Client: Which surface of the target, a tyrosine-type recombinase/integrase from Pseudomonadota, does this nanobody cover? Here are the sequences.

Target: MFNHIWNTAREWGYTNSISPSTGVKKYKVQYRDIYVEDYILDKIYECASDDMKDIIDVAYLLGQRPIDVVKIHSTHIYDGLLHITQQKTGKKIRFEVIGRLSEIIKRRITEEKQWLFVNKWGRKLERRSLTDYFKETRKAAMEKYPELADEIAVVQMRDLRAKTATDISLKVDDQLARKQLGHSSSKTTQIYIRKDKPIKPIK

Starting nanobody: QVQLVESGGGLVQAGGSLRLSCAASGFLSRISYMAWYRQAPGKEREWVAAIYLYLGITKYADSVKGRFTISRDNAKNTVYLQMNSLKPEDTAVYYCYVGNSDGYWGQGTQVTVSA

In silico complex, binder last:
Amino acid sequence: MFNHIWNTAREWGYTNSISPSTGVKKYKVQYRDIYVEDYILDKIYECASDDMKDIIDVAYLLGQRPIDVVKIHSTHIYDGLLHITQQKTGKKIRFEVIGRLSEIIKRRITEEKQWLFVNKWGRKLERRSLTDYFKETRKAAMEKYPELADEIAVVQMRDLRAKTATDISLKVDDQLARKQLGHSSSKTTQIYIRKDKPIKPIK
Amino acid sequence: QVQLVESGGGLVQAGGSLRLSCAASGFLSRISYMAWYRQAPGKEREWVAAIYLYLGITKYADSVKGRFTISRDNAKNTVYLQMNSLKPEDTAVYYCYVGNSDGYWGQGTQVTVSA
Repeated sequence: MFNHIWNTAREWGYTNSISPSTGVKKYKVQYRDIYVEDYILDKIYECASDDMKDIIDVAYLLGQRPIDVVKIHSTHIYDGLLHITQQKTGKKIRFEVIGRLSEIIKRRITEEKQWLFVNKWGRKLERRSLTDYFKETRKAAMEKYPELADEIAVVQMRDLRAKTATDISLKVDDQLARKQLGHSSSKTTQIYIRKDKPIKPIK
Repeated sequence: QVQLVESGGGLVQAGGSLRLSCAASGFLSRISYMAWYRQAPGKEREWVAAIYLYLGITKYADSVKGRFTISRDNAKNTVYLQMNSLKPEDTAVYYCYVGNSDGYWGQGTQVTVSA
């Protein structure tokens, strides 16, 4: 029941046609309810350029919104940490520069002051351009795997944040997922949890 | 594909210490969770400790809190489990796990704690 209502509103977007008040109707924000399975993400990733692969990995591993991923700059990386200030909320989060993130940073950052992701002219990659590149990658995957095309076609960059939250919730707990996404409330994190939990690791 | 090799198991007296290692090889592009599990004879496999890499957060089962420490070599794809103040009930095969949604298991290393 609730998921159906939320999905319908998300497909139509958020609307607030009337001030909140007693007796006057207001529309709840509909949230997207798509979980990207690993086998689907793997097909998209296979068709991705090297640049798009790096972007997908950073977006998934950090659980950050596309606008915050394209804002990553070399000056945000110090003391072994990547410092992100979320554009939407102002929330500050720090990530250890290790593993795949470290590899990407070392390979791409070659100057003292540089954006992590750049367009073909060497300028900051804009969120709209990232979205367009992802759509092109998705289209290539749909053409290569027509049997999966319907499942691939619904995937958007923002779904990687929900995948991160869901995967953490399934492995560890919802509080860690909340911290990864930079939420102040567990209710906000639940919006991004998109699978029923199996048996979880014991506390 | 990813391969995991555990080492560091063995026989130790109660009160002793062991350090387990798990070396991961292969492509690890979307790995953010590493953990240790154990399975005692006749029992189900149980979670012991985990590290979430990018936030640097560790979690422990109540039965091992204060005695075990999970850690990672920042330069390598290697995770460790330092086990102190070992008890006979810690006797088990210890398994390394790395992954996100789907994951990879090692073959296990035996830890035996004698009274």

Consultant: A mostly helical face. The target's Leu61, Phe95, Ile98 and Leu101 form a hydrophobic patch, with Asp38 and Asp42 to one side and the stretch from Lys163 to Gln180 to another. Numbering is sequential along each chain, with no antibody scheme. All structures and binding outcomes here are computed, and none is measured.

Client: For the first round, imagine the binder differing only by N100S. How would affinity compare?

Consultant: Predicted affinity is comparable. In CDR3, serine rests against the target's Tyr60 just as asparagine does, so the amide seems dispensable. The starting design remains the current lead.

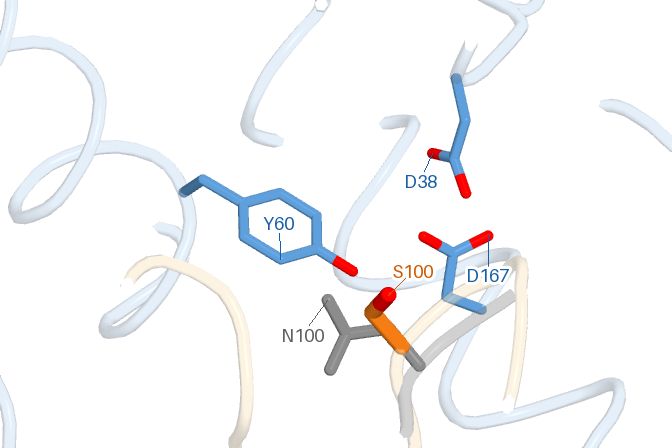
N100S near target Asp38, Tyr60 and Asp167, with the old side chain gray, the new one orange and target residues blue. Only one of the repeated predictions is pictured each time, with dashes for its possible hydrogen bonds; the discussion ignores those that don't recur across predictions.

Client: Does R30H compromise binding?

Consultant: Yes, severely, in the prediction. Arg30 in CDR1 lies against target Leu41 and Tyr60 and forms a salt bridge with Asp42. Histidine, shorter and mostly neutral, keeps Leu41 but offers Asp42 a hydrogen bond instead. The pose shifts, and despite some new contacts, binder Tyr54 loses its backbone hydrogen bond with target Glu96.

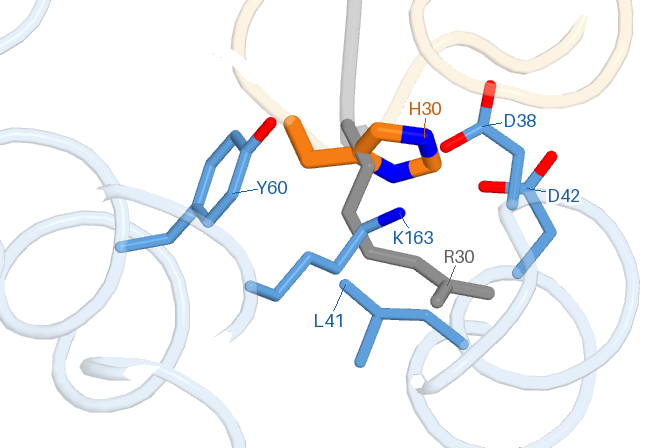
R30H near target Leu41, Asp42 and Tyr60, with the old binder laid onto the new pose.

Client: Would R30K be a step backward?

Consultant: Yes, predicted binding worsens sharply, and no reliable pose emerges. Lysine keeps the charge, so I infer that the site around target Asp42 also needs arginine's reach or its flat, hydrogen-bonding guanidinium group.

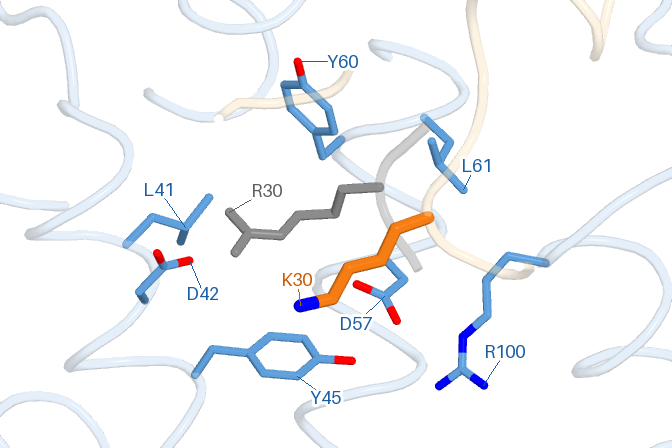
R30K laid onto the earlier pose, near target Leu41, Asp42 and Tyr60.

Client: Is binding lower or higher after S101A?

Consultant: Neither; it is predicted to be essentially the same. Ser101 in CDR3 hydrogen-bonds to target Tyr35 and, through its backbone, to Lys171. Alanine touches Asp167 instead, and binder Phe27 picks up target Tyr45. Those bonds look replaceable, but the change isn't kept.

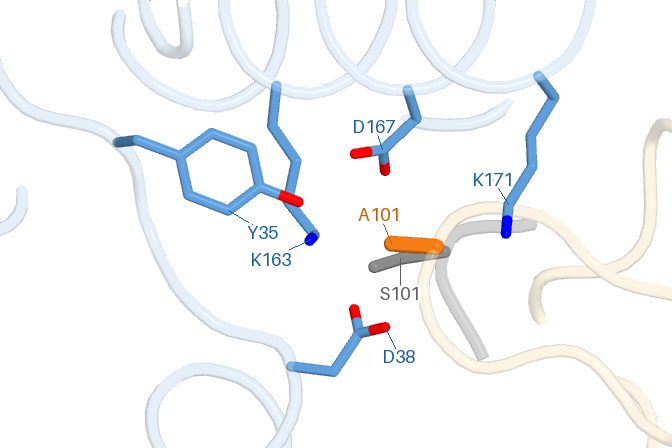
S101A near target Tyr35, Asp167 and Lys171.

Client: What is the net effect of S29F+N100L?

Consultant: A large predicted loss, with the binder's placement left uncertain. Ser29 in CDR1 only grazes target Tyr45, Asp57, Leu61 and Arg100, while binder Asn100 rests on Tyr60. Phenylalanine may crowd its site, or leucine may suit the polar surroundings poorly; this pair can't tell us which.

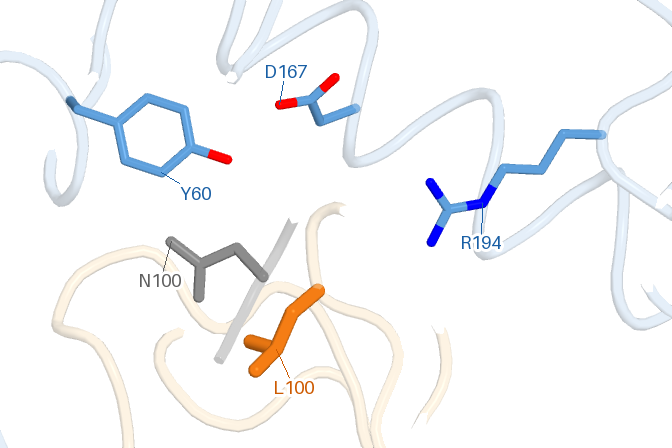
N100L near target Tyr60, Asp167 and Arg194.

Client: How would a version with only Y52L compare?

Consultant: It has higher predicted affinity and becomes the current lead. In CDR2, leucine keeps tyrosine's contacts with target Ile168 and Leu176 and adds Gln180. Its neighbors readjust: binder Trp47 meets target Val172, and binder Ile57 moves from Leu176 to Lys179. A smaller aliphatic side chain probably lets these surfaces nest more closely.

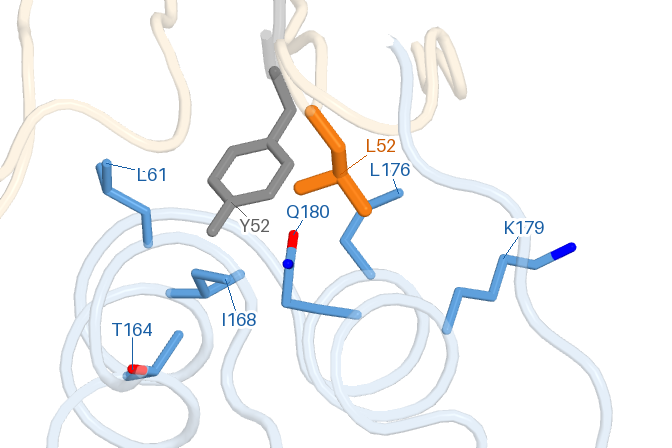
Y52L near target Ile168, Leu176 and Gln180.

Client: Does R30S compromise the new lead?

Consultant: Yes, predicted binding falls steeply, and the pose is unresolved. Serine has no charge to pair with target Asp42 and little length to cover Leu41 and Tyr60. Like histidine and lysine, it apparently supplies too little of what arginine does.

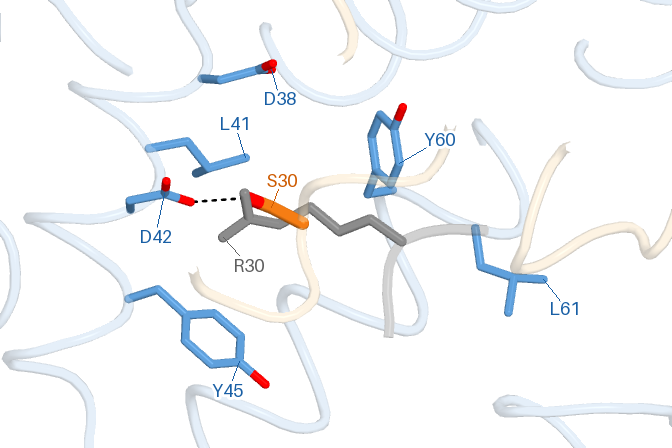
R30S near target Leu41, Asp42 and Tyr60.

Client: Would S29R be a step backward?

Consultant: Yes, a long one in the prediction, with no dependable pose. The serine sits at the fringe of target Tyr45, Asp57 and Arg100. Arginine might crowd that space or be repelled by the target's own arginine. Light contact doesn't guarantee spare room.

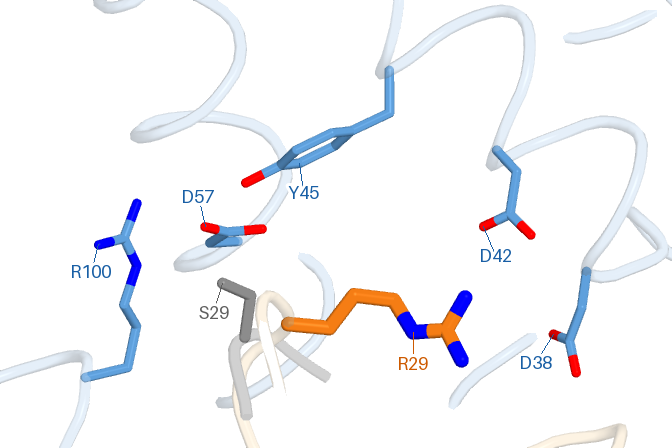
S29R laid onto the earlier pose, near target Tyr45, Asp57 and Arg100.

Client: Is binding lower or higher after F27L+Y33N?

Consultant: Much lower, as modelled, and the binder finds no settled position. Both sit in CDR1. Phe27 just brushes target Tyr45, whereas Tyr33 covers Asp167, Ile168 and Val172 and hydrogen-bonds to the Asp167 backbone. Losing that broad ring is a plausible cause, but Phe27 may support the loop's shape, so neither can be singled out.

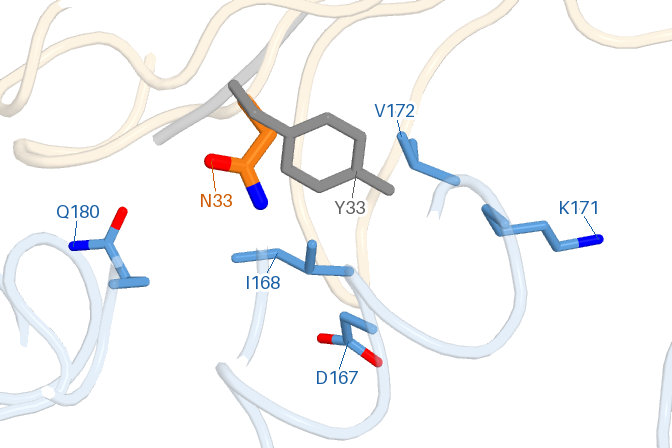
Y33N laid onto the earlier pose, near target Asp167, Ile168 and Val172.

Client: What is the net effect of L52P+Y54H?

Consultant: A heavy predicted loss, without a trustworthy pose. Binder Tyr54 fills the target's patch of Leu61, Leu62, Phe95, Ile98 and Leu101, hydrogen-bonding to the backbones of Glu96 and Arg100. Histidine is smaller and more polar, while proline could distort CDR2 and give up leucine's contact with target Leu176. Either could be responsible.

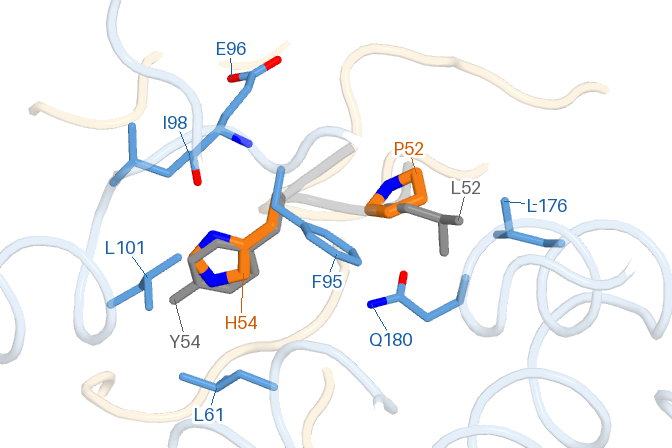
L52P+Y54H near target Leu61, Phe95, Ile98, Leu101 and Leu176.

Client: Imagine L53M alone. How would affinity compare?

Consultant: Predicted affinity is lower. Leu53 in CDR2 only skims target Ile98, and methionine lies against it more fully, so the contacts don't explain the drop.

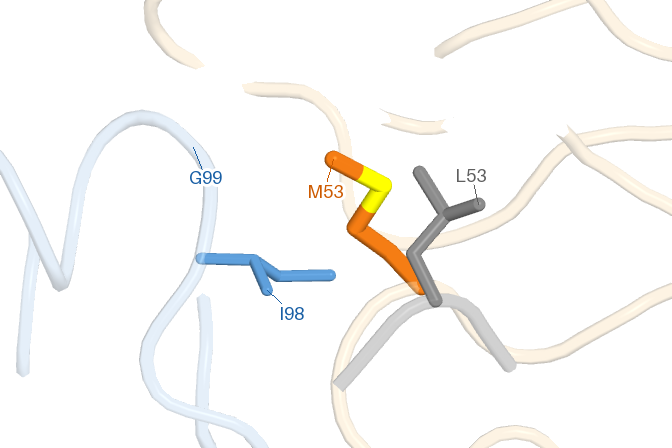
L53M near target Ile98 and Gly99.

Client: Does S29N+N100K compromise binding?

Consultant: Yes, greatly, by prediction, and no pose is convincing. In the current lead, binder Asn100 hydrogen-bonds to target Asp38; lysine might pair with that acid, but would also bring positive charge near Lys163. The two changes aren't separated, though every variant so far that enlarges binder Ser29 fares badly.

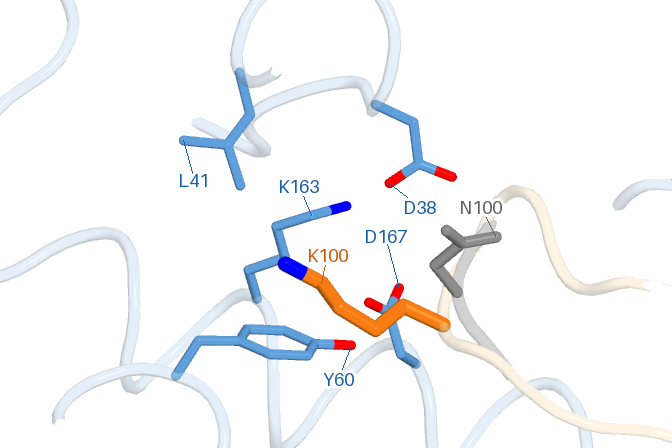
N100K laid onto the earlier pose, near target Asp38, Tyr60 and Lys163.

Client: Would S32L be a step backward?

Consultant: No, a predicted step forward, and it joins the current lead. Ser32 in CDR1 touches only target Leu61, while leucine also reaches Tyr60, Thr164 and Ile168. It appears to fill a largely nonpolar hollow between two target helices.

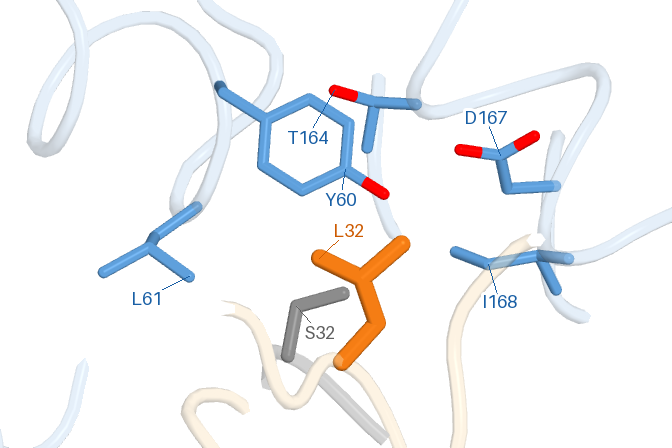
S32L near target Tyr60, Leu61, Thr164 and Ile168.

Client: Is binding lower or higher after N100S+D102P?

Consultant: Higher, in the prediction, and both carry forward. Old and new residues alike make only glancing contact, but binder Asp102 no longer puts a negative charge beside target Asp38, and binder Ser101 now settles against Tyr60. Relief of repulsion would fit with N100S making no difference earlier, though that is a different background and D102P isn't tested alone.

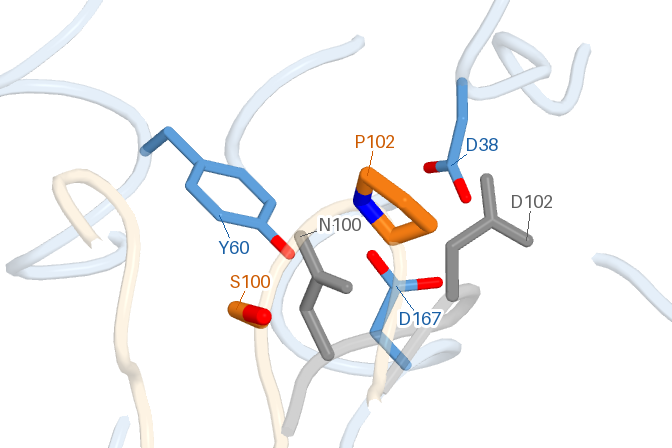
N100S+D102P near target Asp38, Tyr60 and Asp167.

Client: What is the net effect of Y97P?

Consultant: A net loss in predicted binding. Tyr97, at the base of CDR3, lies against target Lys171, whereas proline makes no lasting contact. Binder Ser101 also loses target Asp38 and Tyr60, suggesting that proline disturbs the loop as well as removing the ring.

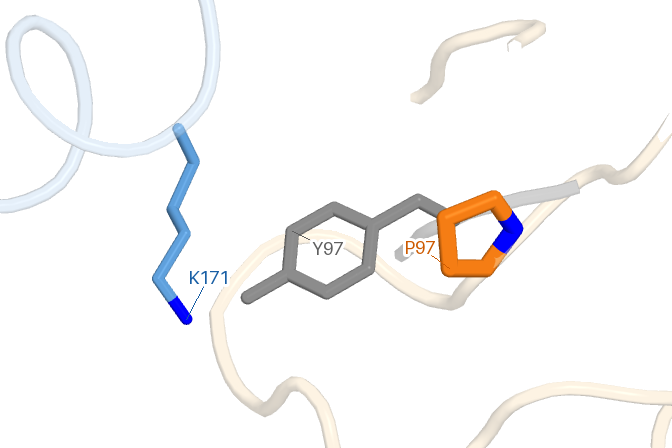
Y97P near target Lys171.

Client: How would a version with L32F compare?

Consultant: Predicted affinity is roughly unchanged, so leucine stays. Phenylalanine touches the same target residues, Tyr60, Leu61, Thr164 and Ile168, while contacts elsewhere are both gained and lost. The hollow seems to accept either hydrophobic side chain without rewarding extra bulk.

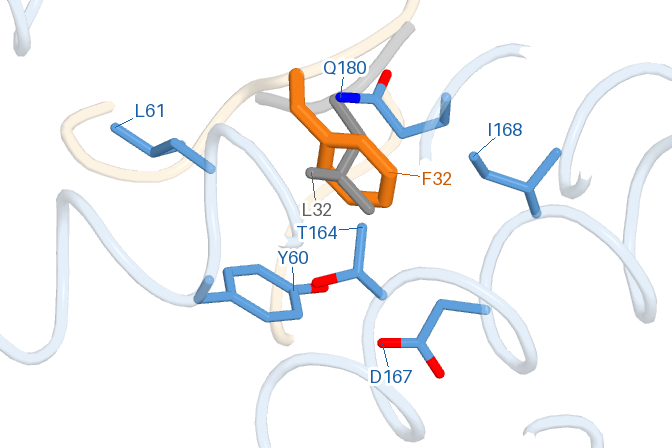
L32F near target Tyr60, Leu61, Thr164 and Ile168.

Client: Does S101R compromise binding?

Consultant: No, it is predicted to match the current lead, which stays. Serine hydrogen-bonds to target Asp38; arginine forms salt bridges with both Asp38 and Asp42 and lies along Leu41 and Tyr60. But binder Arg30 gives up Asp42, Leu41 and Tyr60, turning toward Tyr45, Asp57 and Leu61. One arginine largely takes over the other's partners, which may explain the tie.

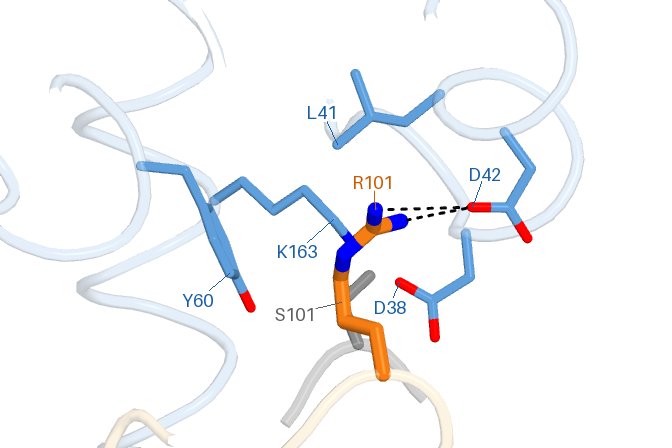
S101R near target Asp38, Leu41, Asp42 and Tyr60.

Client: Would L52Y be a step backward?

Consultant: Yes, predicted binding worsens, so leucine remains. Tyrosine trades target Leu176 and Gln180 for Ile168 and Val172. Binder Trp47 loses Val172, and binder Tyr37 loses its hydrogen bond to the target's Lys171 backbone. As in the earlier comparison, the larger ring seems to hinder close seating.

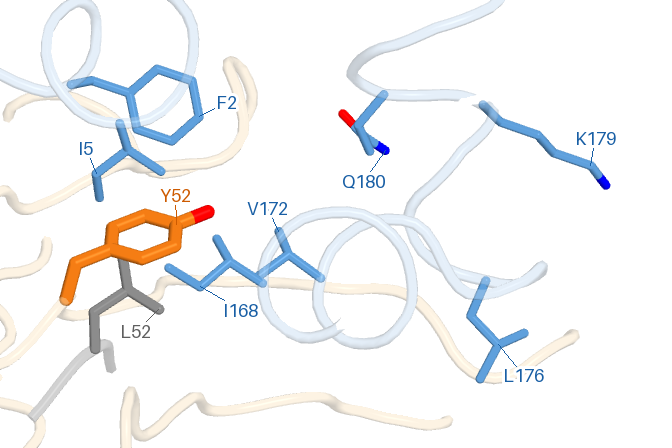
L52Y near target Ile168, Val172, Leu176 and Gln180.

Client: Which design is best overall?

Consultant: The one carrying S32L+Y52L+N100S+D102P. Its predicted binding is far better than the starting design's, and its modelled interface is confident.

Final nanobody: QVQLVESGGGLVQAGGSLRLSCAASGFLSRILYMAWYRQAPGKEREWVAAILLYLGITKYADSVKGRFTISRDNAKNTVYLQMNSLKPEDTAVYYCYVGSSPGYWGQGTQVTVSA

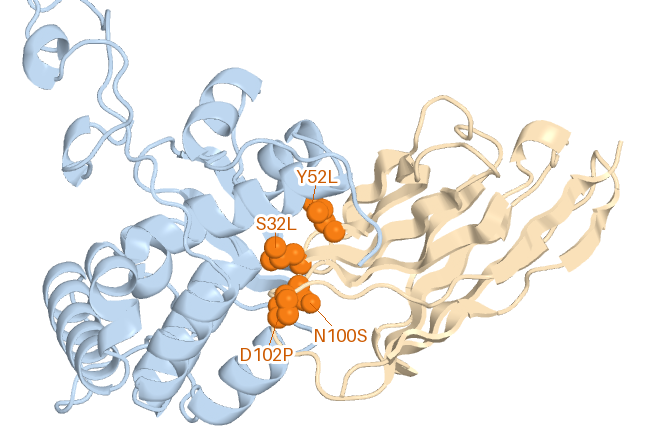
The final complex, with the target pale blue, the binder pale orange and side chains that differ from the start as orange spheres.

Client: So what does this target want from a binder?

Consultant: The predictions favor arginine at binder position 30, pairing with target Asp42 and Asp57; leucine or phenylalanine at 32, between target Tyr60 and Ile168; and leucine at 52, against target Leu176 and Gln180. They also favor keeping Leu53 and Tyr97. Binder Tyr54 in the hydrophobic patch and Tyr33 over target Ile168 and Val172 look central, though each is changed only as part of a pair.

Position 101 tolerates serine, alanine or arginine, and 100 accepts serine or asparagine. The predictions argue against enlarging binder Ser29, replacing Arg30 even with lysine, putting proline at 97 and, more tentatively, leaving an acidic side chain at 102 beside target Asp38.